The target is a Nif11 family protein from Burkholderiaceae, or possibly one domain of it. Its binding site is largely helical and mixes arginines and glutamates with nonpolar side chains. Nothing here has been measured: structures and outcomes alike are computed predictions.

Target sequence: MTEKRKGGPLSNLAAMLGDNPEFRRMVAVRTGRPCETADDARACILERCGITSRADIDHVPEAEAEFHAAFRLPWMRWQREARR

The binder is an antibody Fv, numbered sequentially along each chain, and starts as: VH: EVQLVESGGGLVQPGGSLRLSCAASGFTLSNYDLNWVRQAPGKGLEWVGEIYDKEDGYTTHYAESVKGRFTISRDDSKNSLYLQMNSLKTEDTAVYYCARWDDDYKLILNEDYNADPWGQGTTVTVSS VL: DIVMTQTPLSLSVTPGQPASISCKSSQSLSDQAGYPPLNWVLQKPGQSPQRLIYEGSNRLSGVPDRFSGSGSGTDFTLKISRVEAEDVGVYYCMQTDGDSTFGQGTKLEIK

Structure prediction before any mutation:
């Protein structure tokens, strides 16, 4: 890895979603593992994206792609289904 | 090269049935959610319903105005989407479009196909 | 269903001048910190619809940067900074927060 980088829009979103109890419930359902705290959500996101800092979501293309695929877009669908 | 083409429209009497087809080319249909949208003469767009991709179990949803009368299906082996319309009413008269608009990672990652294809539309006329 | 109400329903604009279209939802749309499920669709005369904006403010590829979307919650806006002749058509907002619904459309004409 090259240099330490500040987080941006996606790392901020990841932090905000991790603070959301309904997002954590979605993560628990989809992974089959408990996700009861913001730290649990953070750990799940870091592990799934293959990174050690949420800031990497904004700077590592593979991590960005995995964050969208595994978290942001499933969360959009989760919210859409809940409104129905 | 990415295309959707509707067919099967025509004139039908109230209470009748009609089946619309939508043929996809230039992309693999099974990876995408799909929608039917209609436009009555001189009116705006109205969402008819959707069908989710294979990963999400091909789940369907319908506008209240068509629920119970219309059925969306897909045959991914034929790269085709269908709309079965039963118990047709005069208010179902419209041009029917099939469309792919999908914000998932496939759209974000696939720079070659960052457009949303819509078909040209097929006209359904329900009249006595 | 979420009702989408557009204003104005018709616009007549001199080329080179700005245009603004408002879209208001009957319920607050689920927001993901700048990713509202709100889209803008254009139907040019004699053509099929095409999406211009997704997630409130993101332009699809090939959409000129004179188009910009903004808003959250219940209030959304599409702006065209300098209207051109090719922008003529009917603009619809469309929410995808549940069963999708369109606004009534705004017809843009050149004066």
């Amino acid at each position: 890895m090259t240099e330490k980088r500040k987080g941006g829009p996606l790392s901020n979103l990841a932090a905000m979603l991790g603070d959301n109890p309904e997002f954590r419930r979605m993560v628990a359902v989809r992974t089959g593992r408990p996700c009861e705290t913001a730290d649990d959500a953070r750990a799940c996101i870091l592990e799934r994206c293959g990174i050690t800092s949420r800031a990497d979501i904004d700077h590592v293309p593979e991590a960005e792609a995995e964050f969208h695929a595994a978290f942001r877009l499933p969360w959009m669908r989760w919210q859409r289904e809940a409104r129905r | 090269e990415v295309q959707l083409v509707e067919s099967g429209g025509g004139l039908v009497q109230p209470g009748g049935s009609l089946r619309l087809s939508c043929a996809a080319s230039g992309f693999t249909l099974s990876n995408y959610d799909l929608n039917w949208v209609r436009q009555a003469p001189g009116k705006g767009l109205e969402w008819v319903g959707e069908i989710y991709d294979k990963e999400d179990g091909y789940t369907t949803h319908y506008a209240e105005s068509v629920k119970g009368r219309f059925t969306i299906s897909r045959d991914d082996s034929k790269n085709s989407l269908y709309l079965q319309m039963n118990s047709l009413k005069t208010e179902d008269t419209a041009v029917y479009y099939c469309a792919r608009w999908d914000d998932d990672y496939k759209l974000i990652l696939n720079e070659d196909y960052n457009a949303d294809p819509w078909g040209q539309g097929t006209t359904v006329t329900v009249s006595s | 269903d979420i009702v989408m109400t557009q204003t104005p329903l018709s616009l007549s604009v001199t080329p080179g001048q700005p245009a603004s279209i408002s879209c208001k939802s009957s319920q607050s749309l689920s927001d993901q910190a700048g990713y509202p499920p709100l889209n803008w669709v254009l139907q040019k005369p004699g053509q099929s619809p095409q999406r211009l904006i997704y997630e409130g403010s993101n332009r699809l590829s090939g959409v000129p940067d004179r188009f910009s979307g903004s808003g959250s919650g219940t209030d959304f806006t599409l702006k065209i900074s300098r209207v051109e002749a090719e922008d003529v058509g009917v603009y619809y907002c469309m929410q995808t927060d549940g069963d999708s619904t369109f606004g009534q459309g705004t017809k843009l004409e050149i004066k």

Each candidate is compared with the baseline, the best design up to that point. Binder residues are marked heavy-chain or light-chain.

The first candidate has valine in place of light-chain Thr96, whose backbone hydrogen-bonds to target Arg80 from CDR-L3. Introducing valine is predicted to raise binding, and the substitution joins the baseline. The backbone bond persists, while light-chain Ser30 and Ser100 gain hydrogen bonds to target Arg83 and Arg80, respectively. Valine resembles threonine in shape but lacks its hydroxyl, so it may help indirectly by settling the loop.

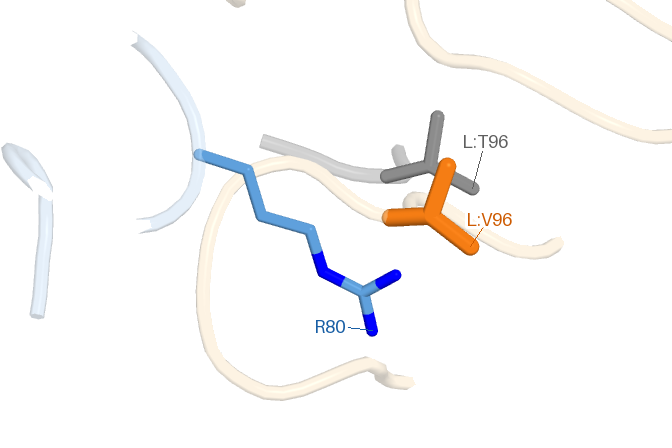
Valine in place of light-chain Thr96 beside target Arg80, with the old side chain gray, the new one orange and target residues blue. The close-ups each come from a single predicted structure, whose polar contacts are dashed; the description keeps to bonds found in a majority of the models.

Lysine in place of light-chain Asp99 alters a CDR-L3 residue that forms a salt bridge with target Arg84. Predicted binding strength is far lower than for the baseline. The lysine hardly reaches Arg84, and light-chain contacts with target Gln79, Arg80 and Arg83 are lost. Reversing the charge probably turns attraction into repulsion.

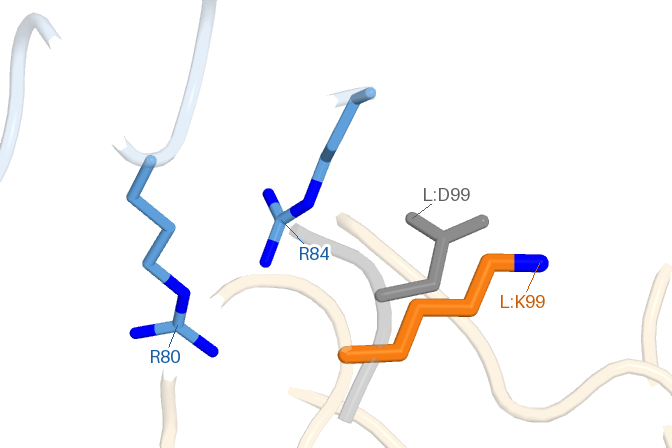
Lysine in place of light-chain Asp99, with target Arg80 and Arg84.

Arginine in place of light-chain Asp99 changes the same partner of target Arg84. Carrying it, the binder is expected to attach far less firmly. The arginine cannot be placed reliably, but both results suggest that this position needs to complement the target's positive charge. Aspartate stays.

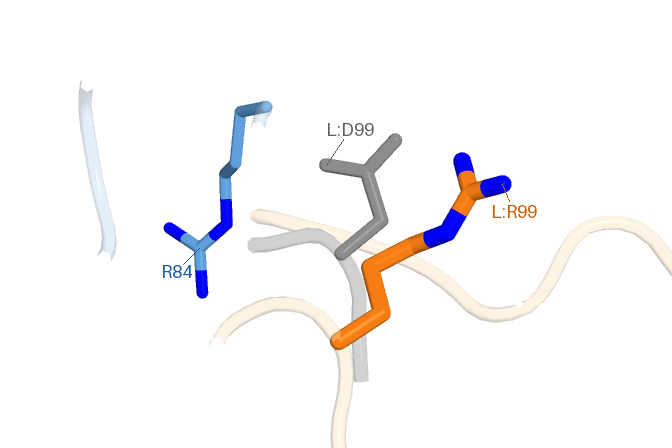
Arginine in place of light-chain Asp99, with target Arg84.

Methionine in place of heavy-chain Leu34 concerns a CDR-H1 residue with no persistent target contact. Modelled engagement is comparable to the baseline, which keeps leucine. Methionine makes no lasting contact either, which may explain the tolerance.

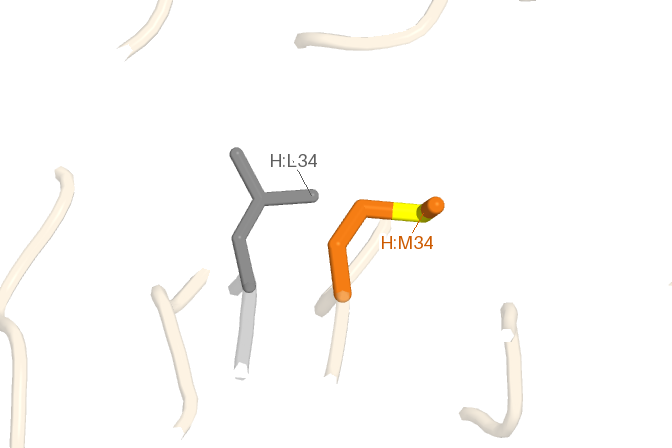
Methionine in place of heavy-chain Leu34, with no target residue near enough to show.

Another candidate has aspartate in place of heavy-chain Tyr52. This CDR-H2 tyrosine rests against target Arg77 and Glu81 and hydrogen-bonds to Glu81 and Arg84. The predicted interface is worse than the baseline's. Aspartate brings a negative charge close to Glu81, so repulsion probably compounds the loss of the ring.

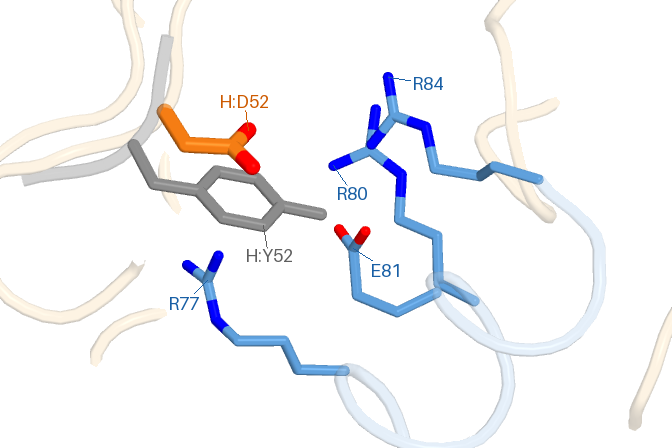
Aspartate in place of heavy-chain Tyr52, among target Arg77, Arg80, Glu81 and Arg84.

Valine in place of light-chain Ala33 enlarges a CDR-L1 side chain that touches target Leu13. Introducing it is predicted to leave binding intact, and the baseline stands. Valine meets the same leucine, and its extra bulk apparently adds little.

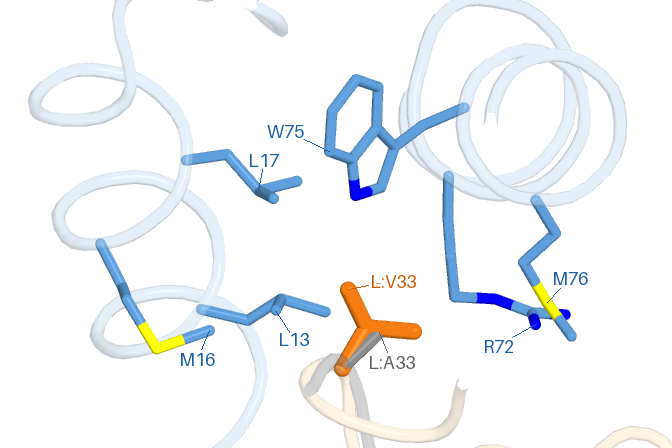
Valine in place of light-chain Ala33, near target Leu13, Trp75 and Met76.

Tryptophan in place of heavy-chain Glu50 changes a CDR-H2 residue that forms salt bridges with target Arg80 and Arg84. Computed binding strength is far lower than for the baseline. No dependable placement emerges for the tryptophan. Lost charge pairing and crowding by the large ring are both plausible causes, and this candidate cannot separate them.

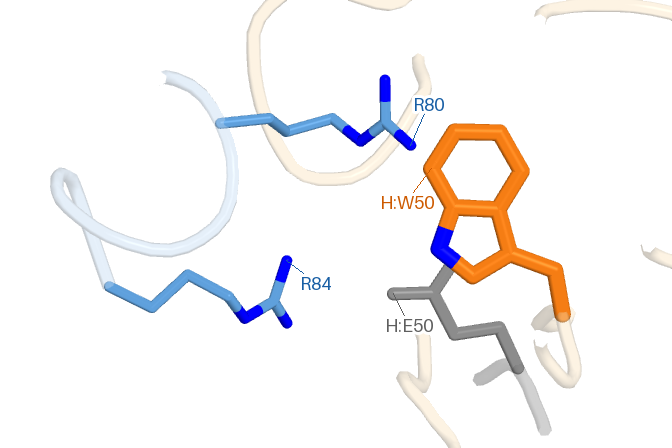
Tryptophan in place of heavy-chain Glu50, with target Arg80 and Arg84.

Glutamine in place of light-chain Ser28 lengthens a CDR-L1 residue whose backbone hydrogen-bonds to target Arg83. Carrying glutamine, the binder is expected to attach about as firmly, so serine remains. The bond survives amid some rearrangement of nearby contacts, presumably because it does not rely on the side chain.

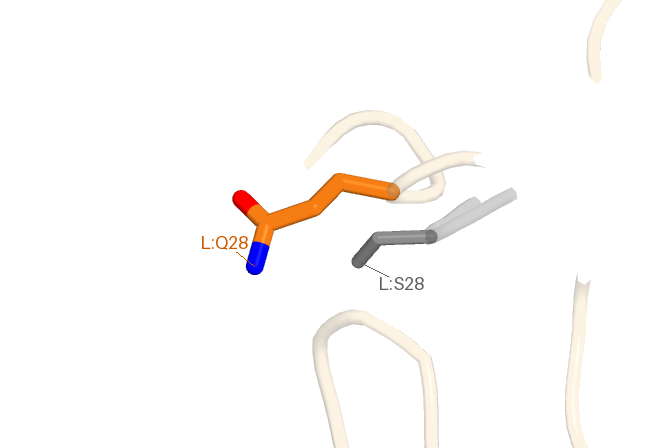
Glutamine in place of light-chain Ser28, with no target residue near enough to show.

Tyrosine in place of heavy-chain Leu107 puts a ring where CDR-H3 lies against target Leu73. Predicted engagement is comparable to the baseline, which is unchanged. Tyrosine keeps that contact and also reaches target His68, but the wider footprint brings no evident benefit.

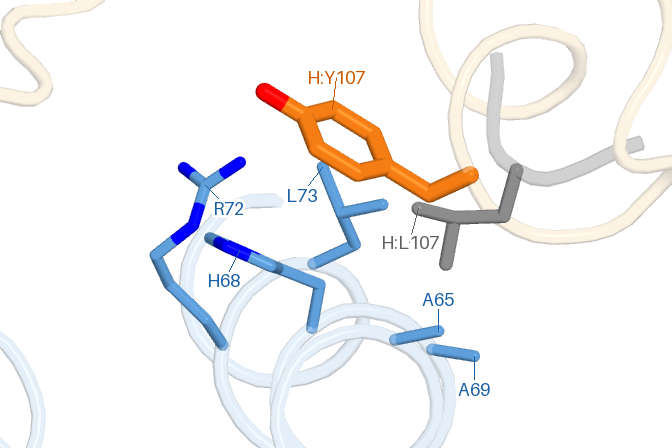
Tyrosine in place of heavy-chain Leu107, near target His68 and Leu73.

Asparagine in place of light-chain Tyr35 exchanges a CDR-L1 ring that contacts target His68, Arg72 and Met76. The modelled interface is worse than the baseline's. Asparagine only grazes Arg72, and light-chain Ser30 loses its hold on target Gln79 and Arg83. A short amide probably cannot cover the surface that the ring spans.

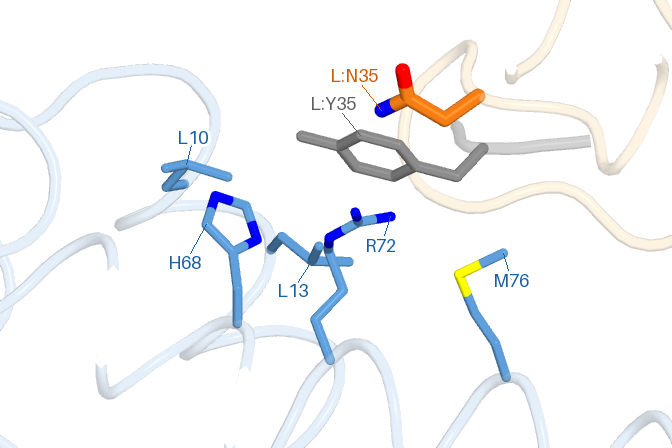
Asparagine in place of light-chain Tyr35, near target His68, Arg72 and Met76.

Asparagine in place of light-chain Ser100 changes a CDR-L3 hydrogen-bond partner of target Arg80. Introducing it is predicted to raise binding, and it is carried forward. Asparagine keeps the bond, heavy-chain Tyr52 gains one to Arg80, and heavy-chain Glu55 and Asp56 form salt bridges with target Arg30. Some light-chain contacts with target Arg83 disappear, so the advantage may come from a shift in how the whole binder sits.

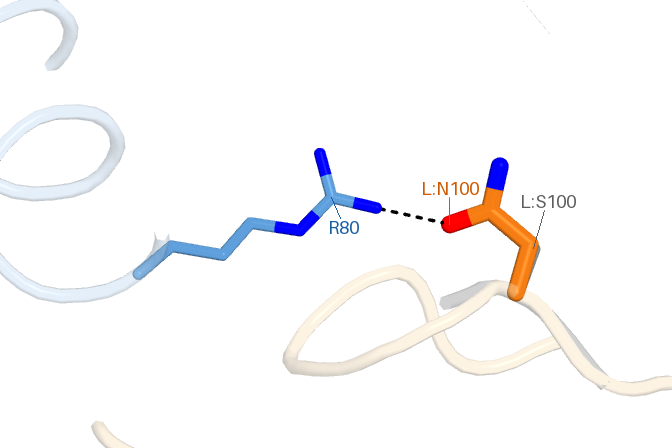
Asparagine in place of light-chain Ser100 beside target Arg80, with the old binder overlaid on the new pose.

Glycine in place of heavy-chain Tyr105 removes a CDR-H3 side chain that now lies against target Ala65, His68 and Leu73. Predicted binding strength is lower than for the baseline. Glycine holds no stable contact, and light-chain Asp97 loses a backbone bond to target Arg80. Lost packing is the likely cause, perhaps with added loop flexibility.

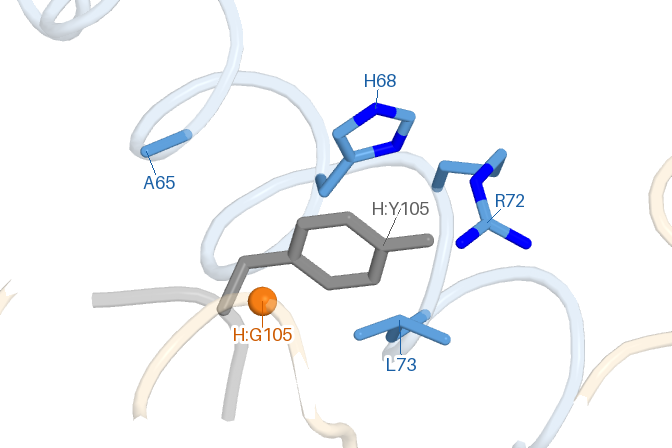
Glycine in place of heavy-chain Tyr105, near target Ala65, His68 and Leu73.

Arginine in place of light-chain Gly98 adds a side chain where the CDR-L3 backbone bonds to target Arg80. Carrying it, the binder is expected to attach less firmly. The backbone bond remains, but the new charge sits near target Arg83, and heavy-chain Glu50 and Tyr52 lose their links to target Arg84. Repulsion and bulk plausibly disturb the surrounding network.

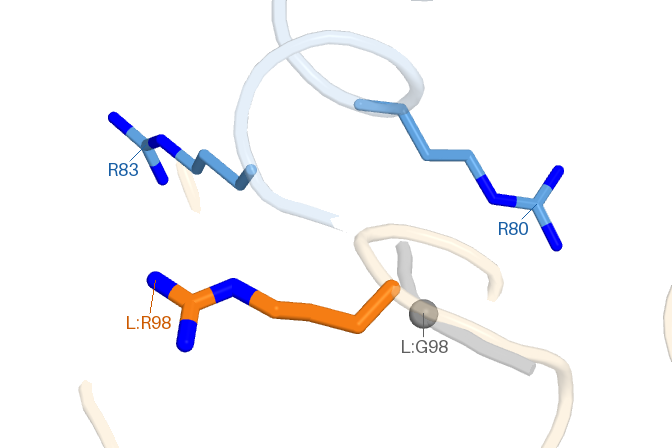
Arginine in place of light-chain Gly98, with target Arg80 and Arg83.

Leucine in place of light-chain Gln32 alters a CDR-L1 residue that, in this baseline, only brushes target Leu13, Leu17, Trp75 and Gln79. Modelled engagement improves, and leucine enters the baseline. It nestles against target Leu13 and Met76. Burying nonpolar surface seems to outweigh the hydrogen bonds lost elsewhere, to target Arg80 and Arg84.

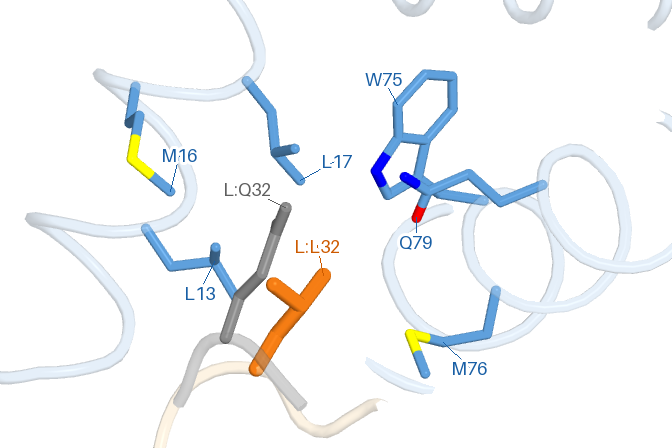
Leucine in place of light-chain Gln32, near target Leu13, Trp75 and Met76.

Tryptophan in place of light-chain Asp31 changes the neighboring CDR-L1 residue, which has only a glancing contact with target Met76. The predicted interface is worse than the baseline's. Tryptophan finds no lasting partner, and heavy-chain Tyr105 leaves target Leu73, although other contacts form. These mixed changes do not clearly explain the result.

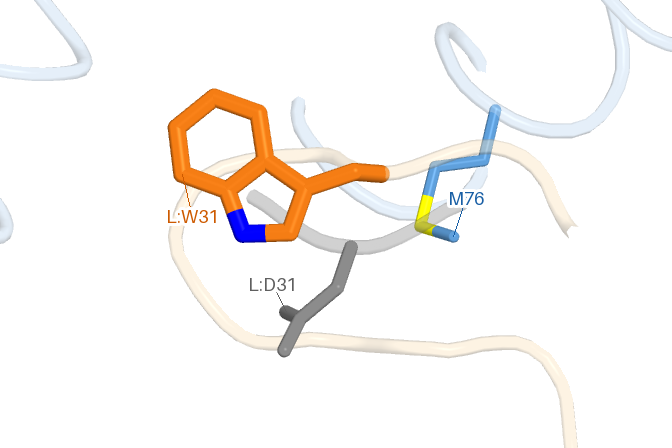
Tryptophan in place of light-chain Asp31, with target Met76.

Tyrosine in place of heavy-chain Leu109 enlarges a CDR-H3 residue resting on target Ala65 and Glu66. Introducing it is predicted to leave binding about level, and leucine stays. Tyrosine hydrogen-bonds to target Glu66 and lies against Glu66 and Ala69, apparently trading one set of contacts for another of similar worth.

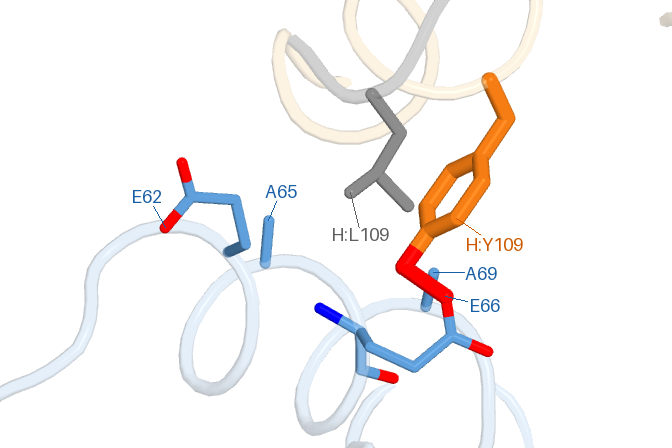
Tyrosine in place of heavy-chain Leu109, near target Ala65, Glu66 and Ala69.

Aspartate in place of heavy-chain Tyr52 recurs on the present baseline, where the tyrosine contacts target Arg77 and Glu81 and hydrogen-bonds to Arg80 and Glu81. Computed binding strength is far lower. Aspartate gains a salt bridge with target Arg84 but again sits close to Glu81, as heavy-chain Asp56 now does too. The penalty may be larger than before because the tyrosine now supports a different network, including Arg80.

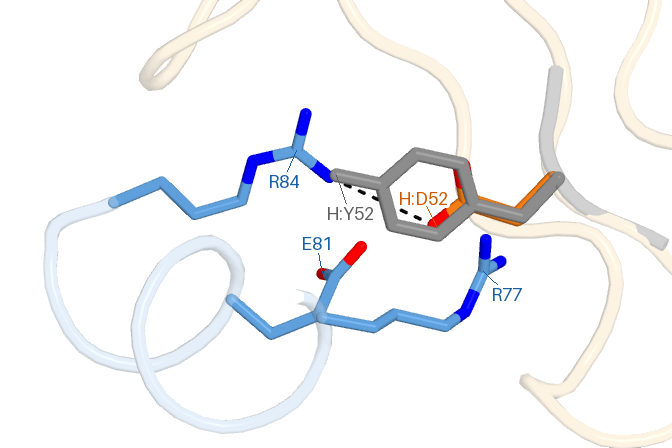
Aspartate in place of heavy-chain Tyr52 near target Arg77, Glu81 and Arg84, with the old binder overlaid on the new pose.

The best design overall carries three light-chain substitutions: valine in place of Thr96, asparagine in place of Ser100 and leucine in place of Gln32. It is predicted to bind far better than the starting design, and its interface is modelled with confidence.

Final sequence: VH: EVQLVESGGGLVQPGGSLRLSCAASGFTLSNYDLNWVRQAPGKGLEWVGEIYDKEDGYTTHYAESVKGRFTISRDDSKNSLYLQMNSLKTEDTAVYYCARWDDDYKLILNEDYNADPWGQGTTVTVSS VL: DIVMTQTPLSLSVTPGQPASISCKSSQSLSDLAGYPPLNWVLQKPGQSPQRLIYEGSNRLSGVPDRFSGSGSGTDFTLKISRVEAEDVGVYYCMQVDGDNTFGQGTKLEIK

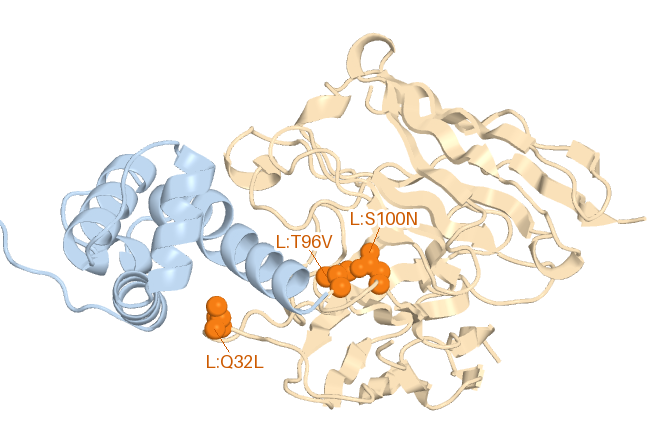
The final complex, with the target pale blue, the binder pale orange and side chains that differ from the start as orange spheres.

The predictions favor a binder that meets this target's arginines with acidic side chains. The clearest cases are light-chain Asp99 against target Arg84 and heavy-chain Glu50 against target Arg80. Further salt bridges, untested by substitution, join heavy-chain Asp33, Glu55 and Asp56 to target Arg77 or Arg30, and light-chain Glu55 and Asp97 to target Arg72 and Arg83, respectively. Near Arg80, the preferred light-chain loop has valine at 96, glycine at 98 and a hydrogen-bonding asparagine at 100.

They also favor broad tyrosine rings at heavy-chain 52 and 105 and light-chain 35, and a nonpolar leucine at light-chain 32 facing target Leu13 and Met76. Heavy-chain 34, 107 and 109 and light-chain 28 and 33 tolerate the substitutions tried without benefiting. The changes to avoid, by these predictions, are positive charge at light-chain 98 or 99, an acid at heavy-chain 52 beside target Glu81, small residues in place of the contacting tyrosines, and tryptophan at heavy-chain 50 or light-chain 31.